The target was a HEPN domain-containing protein from Paenibacillus.

Target sequence: MVEIKERLLVLKMHEDVCYSICLYMLQCETMACEAAKAALYNLMKCDSFFVEDSHTKSILLRKESMKCALQLVKLKS

Starting antibody Fv, with VH and VL each numbered sequentially: VH: QVQLQQSGAELSKPGASVKMSCKASGYSFTVGDMHWIKQRPGQGLEWIGYIMPPDGGTEYNQNFKDKATLTADKSSSTAYMELSSLTSEDSAVYYCARHLVKLDYWGQGTTLTVSS VL: DIQLTQSPSSLAVSAGDNVTMSCKSSQSLLDSDIGKHSLAWYQQKPGQSPKLLIYWASRRFSGVPDRFTGSGSGTDFTLTISRVQVEDLAIYYCHQSLSRSTFGGGTKLEIK

This is the structural model for those sequences.
């Protein structure tokens, strides 16, 4: 439904929140960038994310960012 | 470096309304949600609700949805809470607190006294 | 709605003691989406605003001394302060954000 070009624009607007959460949790810019990219990639594939209202999008974005940061810690431990 | 500066103490009469502010600095205002918490003298912390600065979306504790109204101004990085129909039960310290993952940074509090 | 019950309501100890306080939830605080318990601990010193100590039940916030330890799961959570110092005089609150935000009633720690 939502075109890939539009999805990229939406995700671009949310990069700062995603990165900020990952940096908060990981305290390492390289790891935060890696986790944030993973979260944005996962959301890119989530069709329902792009049709949700802004409140729900914010919740989903924050949860995905936290999940990816936690997964990265597990893989590097 | 994250700072939340709240407006000064308020003295109000029953039945009036009051609007207090919480100015954020040291981070991008739209990145964090802003929560509001009430603490009556000698009592615990009571969650009021939050606002998401990007779009103004709010969620309220059921006990406050007819009492409190949350707004935000992105251009001034300031969140506001208005309390209506004041009673002595509204006399408290009110905190704002930033939520990124948890409520990690809190303002200094605004004291409201409602007296006859 | 999720209720949090803290105990004891107050305790008094000597500097250097270890203390333990409890927070019990009316339902599990496990956030299945992230595999973490949505339970935090806050410290409020006299005349000050609350400060975050512990989140996700056991993860210390940046700058918090390691003598503050959070533990527990499900519905039962504990804050332990080892070798209590005079500056630890405060009220300690637990907080959940799994379903709407709720605070516990607090535990007051006094230093003799």

All structures and outcomes here were computed rather than measured, so every effect on binding is a prediction.

The first trial combined VH G32->R, VH L100->E and VL F61->Y, and with these changes the binder was predicted to bind far worse. No reliable bound structure emerged. VH L100 had rested against target S20, I21 and Y24, VH G32 had grazed target R62, and VL F61 had leaned on target Y24. A carboxylate on a largely nonpolar patch and an arginine beside another arginine were both plausible liabilities. The starting design remained the current lead.

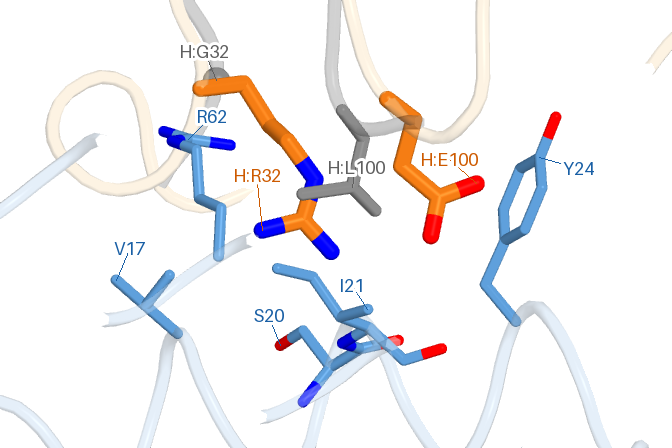
VH L100->E and G32->R laid onto the earlier pose near target I21, Y24 and R62, with old side chains gray, new ones orange and target residues blue. The close-ups each come from a single predicted structure, whose polar contacts are dashed; the text goes by what most predictions agree on, which may be fewer bonds.

For the VH P54->H and VH K102->I variant of trial 2, predicted binding strength grew. Neither original residue had a steady contact. The histidine now brushed target S54 and S58 and the isoleucine brushed target Y24, while VL W56 lost its contact with target M66. Such light touches did not clearly explain the gain. Both changes were carried into the current lead.

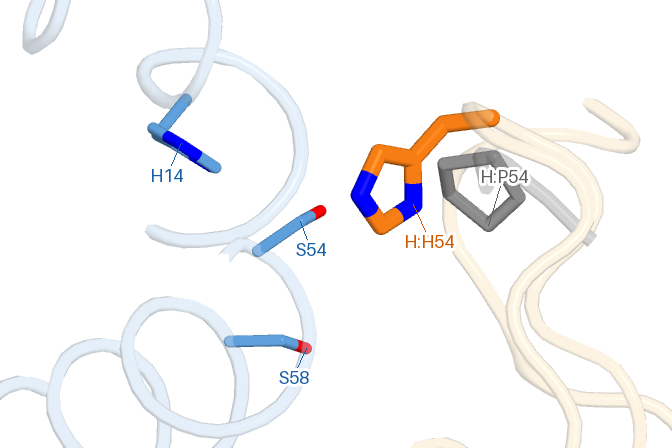
VH P54->H with target H14, S54 and S58.

In trial 3, VH R98->Y with VH V101->I was predicted to be detrimental. The isoleucine extended the valine's contact with target Y24 to target I21, M25 and M66, while the tyrosine lost the arginine's faint touch on Y24. Wider nonpolar contact did not bring a better result, perhaps because of crowding or because the arginine had supported CDR-H3. Neither change was kept.

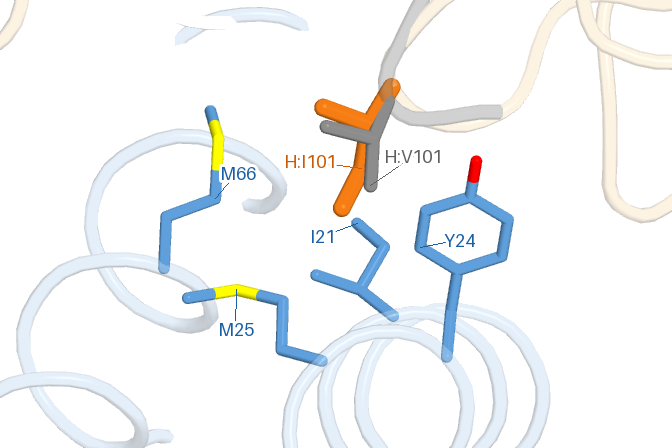
VH V101->I with target I21, Y24, M25 and M66.

With VH G32->A, VH D33->I and VH L100->I in trial 4, modelled binding strength seemed higher than for the current lead. VH I33 lay against target R62 in place of the aspartate's salt bridge, and VH A32 only grazed that arginine, as the glycine had. VH I100 kept target I21 and Y24 but left S20, which VH V31 picked up. VH V101 also reached target M25, and VL I34 reached target L70. Better nonpolar fit may have outweighed the lost charge pair, though no single change could be credited. All three were carried forward.

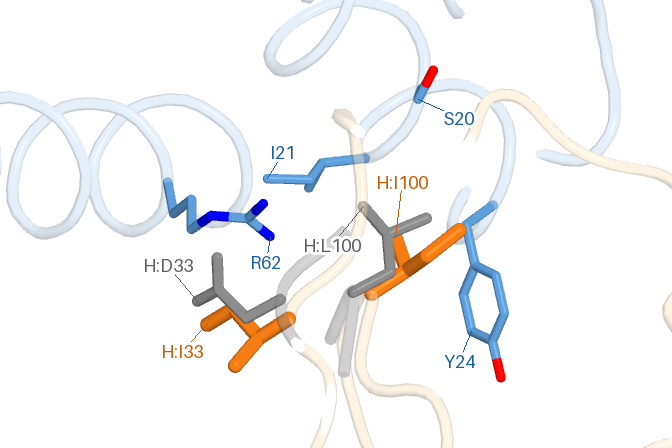
VH L100->I and D33->I with target S20, I21, Y24 and R62.

Trial 5 made VH H54->D, VL D33->N and VL F61->M, and the binder was expected to bind far worse. The asparagine still touched target K63 but, being uncharged, lost the salt bridge. At VH 54, light contacts with target M13, H14, V17 and S58 dwindled to V17 alone, and the methionine skimmed target Y24 as the phenylalanine had. The lost charge pair and the lost histidine were both suspects. The current lead stayed.

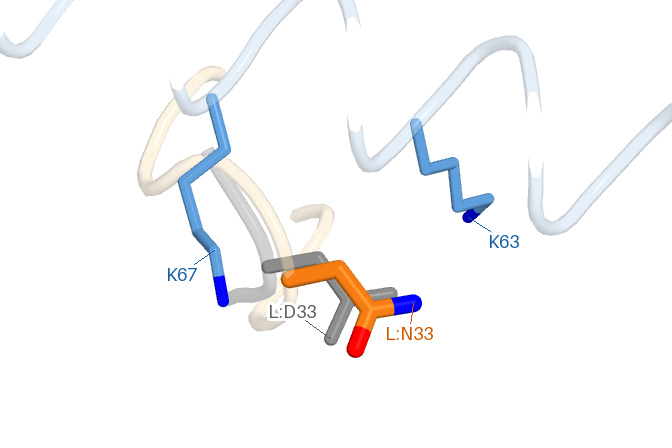
VL D33->N with target K63 and K67.

For the variant in trial 6, with VH I100->V, VL D31->R and VL D33->Y, computed binding strength shrank sharply. The complex could not be modelled with confidence. Both VL aspartates had formed salt bridges with target K63, so the changes removed its partners and put a positive charge nearby. The valine also offered less surface to target I21 and Y24. The charge changes seemed the likelier cause, and none of the three was kept.

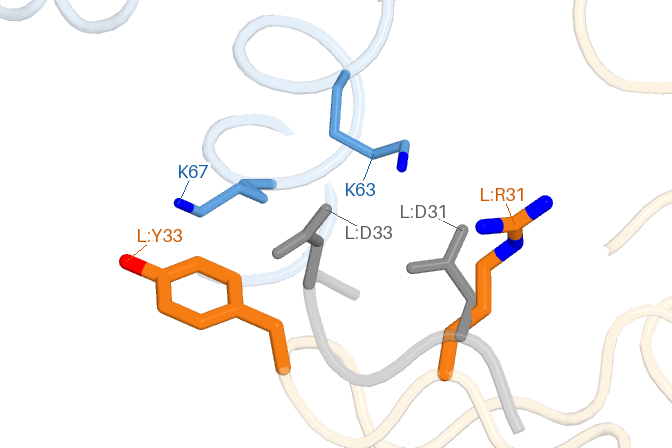
VL D33->Y and D31->R laid onto the earlier pose near target K63 and K67.

In trial 7, VH V101->S with VL D31->F was predicted to be strongly detrimental. Again there was no dependable bound structure. Serine replaced a nonpolar side chain that had sat against target Y24 and M25, and phenylalanine could not continue the salt bridge to target K63. Either mismatch could have mattered, and both changes were dropped.

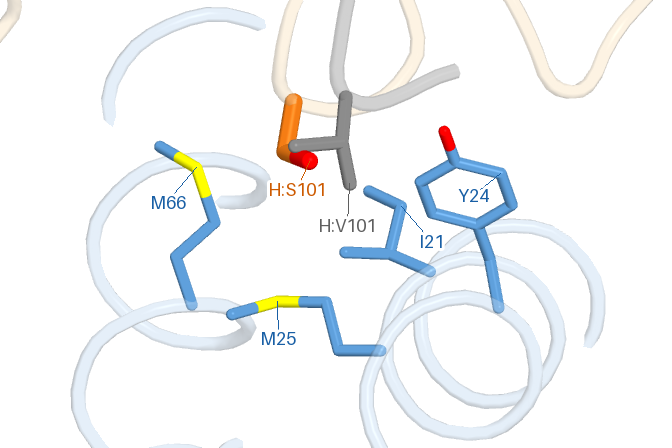
VH V101->S with target I21, Y24, M25 and M66.

Binding strength for VH D55->E, alone in trial 8, seemed higher in the prediction than for the current lead. The aspartate had hydrogen-bonded to target S54. The glutamate lay against target S54 and H55 and hydrogen-bonded to H55, and VH E59 gained a hydrogen bond to the same histidine. The extra methylene probably let the carboxylate reach a better partner while adding contact surface. This variant became the current lead.

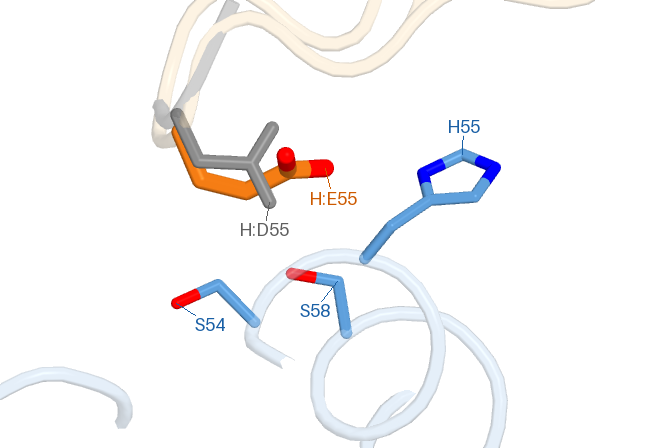
VH D55->E with target S54, H55 and S58.

When VH H54->E and VH D104->I were made in trial 9, the binder was predicted to bind far worse. In the current lead, VH H54 hydrogen-bonded to the backbone of target M13 and rested on target H14, whereas the glutamate only grazed M13. VH I104 still touched target Y24 but lost the aspartate's hydrogen bond to it. The bonds from VH E55 to target H55 and from the VH I100 backbone to target R62 also disappeared, suggesting a disturbance across the site. Neither change was adopted.

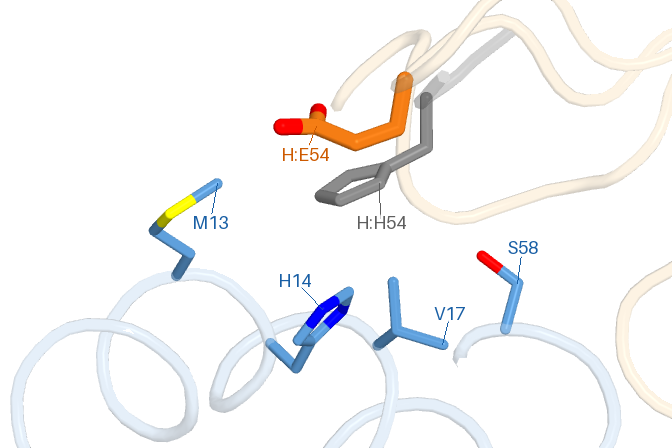
VH H54->E with target M13, H14, V17 and S58.

For the VH G57->V variant of trial 10, predicted binding strength persisted. The valine settled against target H55, which the glycine had hardly reached. VH Y50 traded its nonpolar contact with that histidine for a hydrogen bond, and VH E55 lost its hold on it. The gains and losses apparently cancelled, and the current lead stayed.

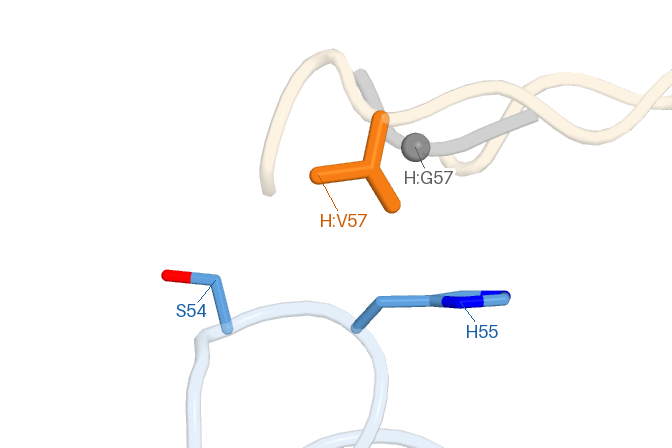
VH G57->V with target S54 and H55.

In trial 11, VH G57->V with VL K36->Q and VL L98->T was predicted to be about neutral. The same exchange occurred around target H55, while VH E59 gained contact with that histidine and VL W56 with target M66. The glutamine lay against target L70 as the lysine had, suggesting that this contact needed no charge. VL 98 had no steady contact in either form. None of these changes was kept.

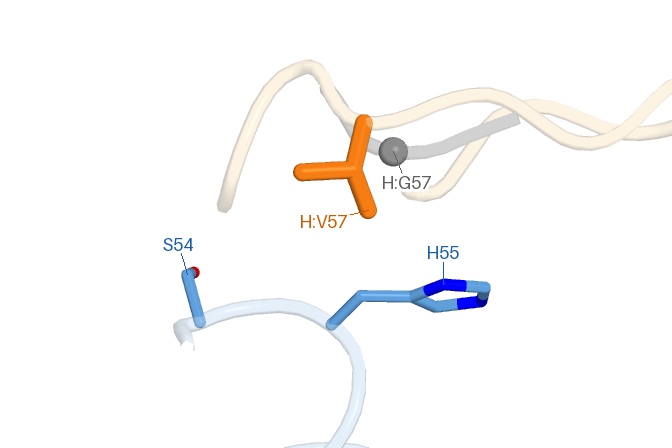
VH G57->V, from trial 11, with target S54 and H55.

With VH G57->V and VL H37->Q in trial 12, computed binding strength seemed level with the current lead. VH V57 again met target H55 and VH Y50 hydrogen-bonded to it, while VH E55 let go of both target S54 and H55. Neither residue at VL 37 engaged the target steadily, which may explain why that change added nothing. The current lead was retained.

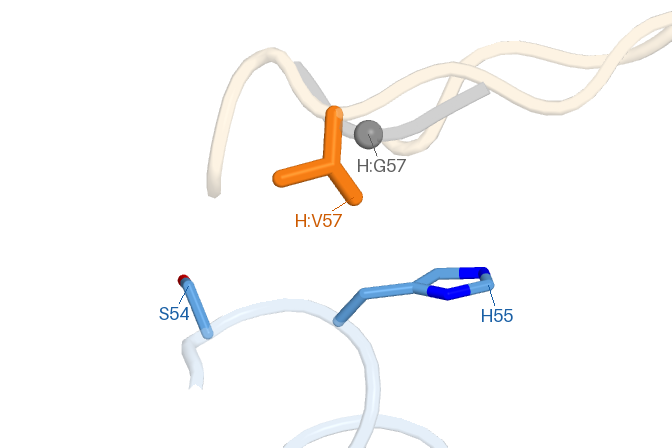
VH G57->V, from trial 12, with target S54 and H55.

If VL D31->W alone was made, as in trial 13, the binder was expected to bind far worse. The tryptophan lay against target K63 and M66 but gave up the salt bridge to K63. Across the interface, VH E55 and E59 lost their hydrogen bonds to target H55, although VH H54 gained contact with target M13. Arginine and phenylalanine at VL 31 had also appeared in much poorer variants, so the position probably needed its negative charge, its small size or both. The aspartate stayed.

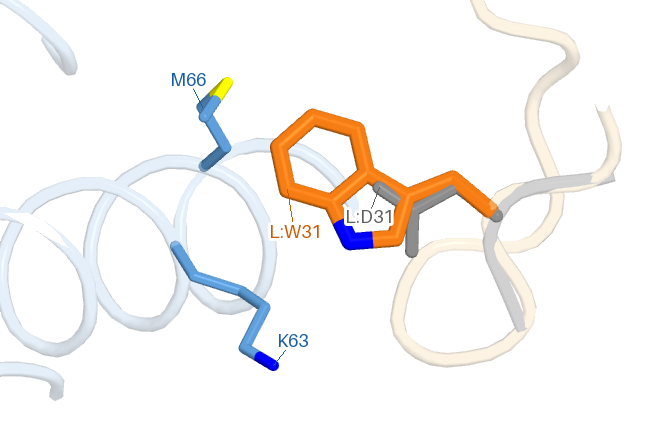
VL D31->W with target K63 and M66.

For the VH G56->L and VH G57->V variant of trial 14, modelled binding strength held about steady. The leucine, like the glycine, made no lasting contact. The valine met target H55, and a hydrogen bond from VH Y50 replaced those from VH E55 and E59. This histidine seemed able to accept different sets of partners. Neither change was carried forward.

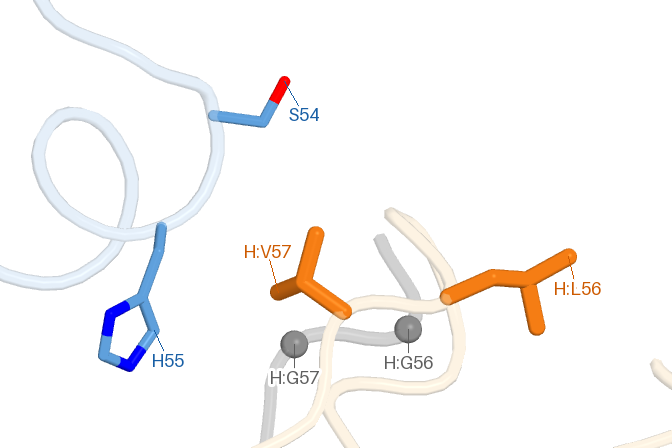
VH G57->V and G56->L with target S54 and H55.

In trial 15, the combination of VH M34->A, VH G57->V and VL S101->H was predicted to be neutral. VH 34 and VL 101 had no steady target contact before or after. VH V57, Y50 and E59 made new contacts with target H55 and VL D31 sat closer against target K63, but VH E55 lost target S54 and H55. This looked like another even trade, and the current lead stayed.

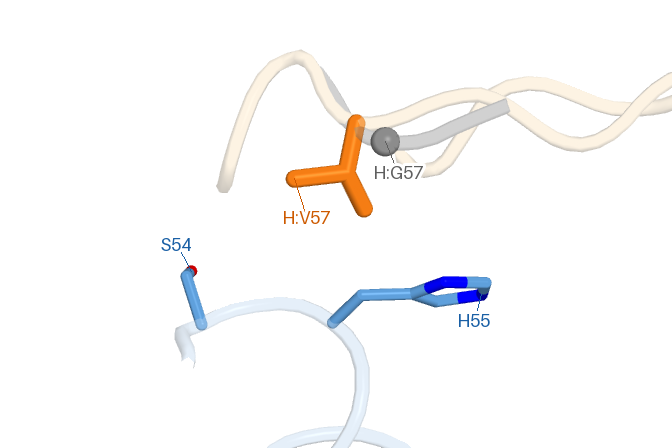
VH G57->V, from trial 15, with target S54 and H55.

Predicted binding strength for trial 16, with VH M34->A, VL G35->N and VL L98->T, seemed level with the current lead. None of these positions held a steady contact with the target in either form, and no contacts shifted elsewhere. The changes appeared to be tolerated, but they were not adopted.

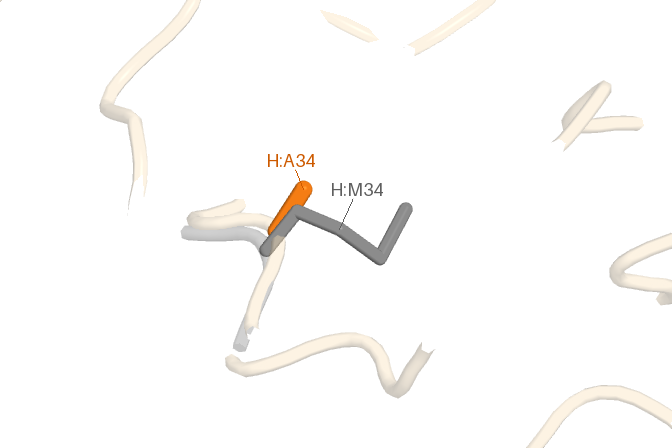
VH M34->A, with no target residue close enough to be drawn.

When trial 17 made VH D104->G, VL D33->S and VL I34->V, the binder was predicted to bind far worse. No trustworthy bound structure was obtained. VH D104 had touched and hydrogen-bonded to target Y24, VL D33 had paired with target K63, and VL I34 had rested on target K67 and L70. Each replacement was smaller and two removed a carboxylate, so several supports may have weakened together. All three were discarded.

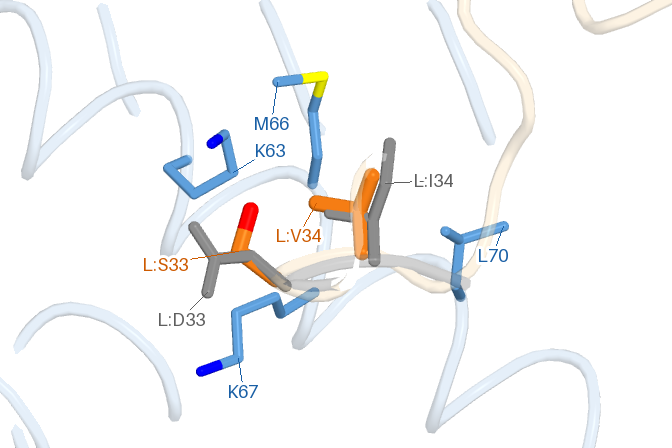
VL I34->V and D33->S laid onto the earlier pose near target K63, M66, K67 and L70.

For the VH E55->L variant of trial 18, computed binding strength shrank. The leucine lay against target H14 and S54 and made a backbone hydrogen bond to S54, but left target H55, as did the bond from VH E59. New hydrogen bonds from VH Y50 to target H55 and from VH H54 to target H14 did not compensate. The polar glutamate probably suited this spot better, although the contacts gave an incomplete explanation, since trial 14 had lost the same bonds to H55 without penalty. The change was not kept.

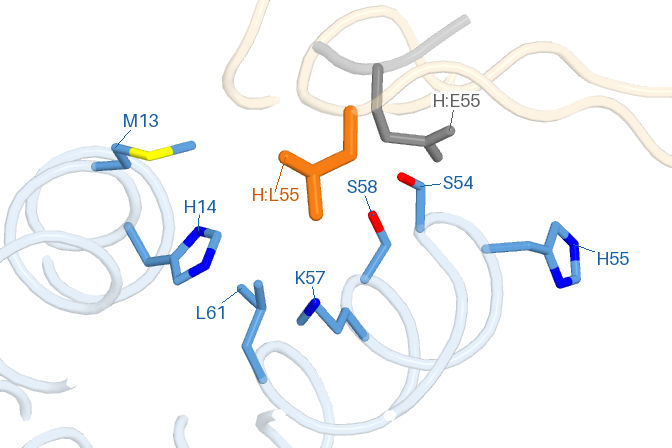
VH E55->L with target H14, S54, H55 and S58.

The best design overall was that of trial 8, with a confidently modelled interface and far better predicted binding than the start. It carried VH G32->A, D33->I, P54->H, D55->E, L100->I and K102->I, with VL unchanged.

Final design: VH: QVQLQQSGAELSKPGASVKMSCKASGYSFTVAIMHWIKQRPGQGLEWIGYIMPHEGGTEYNQNFKDKATLTADKSSSTAYMELSSLTSEDSAVYYCARHIVILDYWGQGTTLTVSS VL: DIQLTQSPSSLAVSAGDNVTMSCKSSQSLLDSDIGKHSLAWYQQKPGQSPKLLIYWASRRFSGVPDRFTGSGSGTDFTLTISRVQVEDLAIYYCHQSLSRSTFGGGTKLEIK

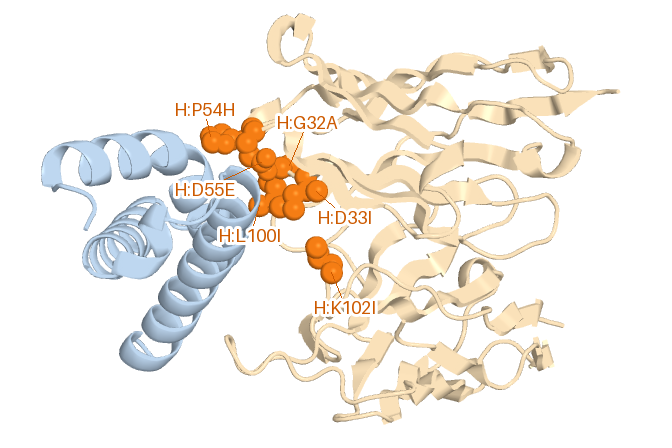
The whole final complex, with the target pale blue, the binder pale orange and side chains that differ from the start as orange spheres.

On this helical site, the predictions favored compact acidic side chains opposite target K63, supplied by VL D31 and D33. The evidence was firmest at VL 31, as VL 33 was never changed alone. They favored nonpolar residues over target I21, Y24, M25 and L70, supplied by VH I100 and V101 and VL I34 and W56, with VH D104 hydrogen-bonding to Y24. Target R62 did not require a salt bridge and was held by VH I33 and backbone hydrogen bonds from VH V31 and I100. Around target S54 and H55, glutamate at VH 55 was preferred to aspartate or leucine, alongside VH Y50, M52 and E59. Histidine at VH 54 engaged target M13 and H14.

The predictions argued against replacing either VL aspartate and, less conclusively because the changes came in combinations, against acids at VH 54, polar residues at VH 100 or 101, and removing VH D104. Extra bulk at VH 57 and changes at VH 34 and 56 or VL 35, 37, 98 and 101 brought no predicted gain.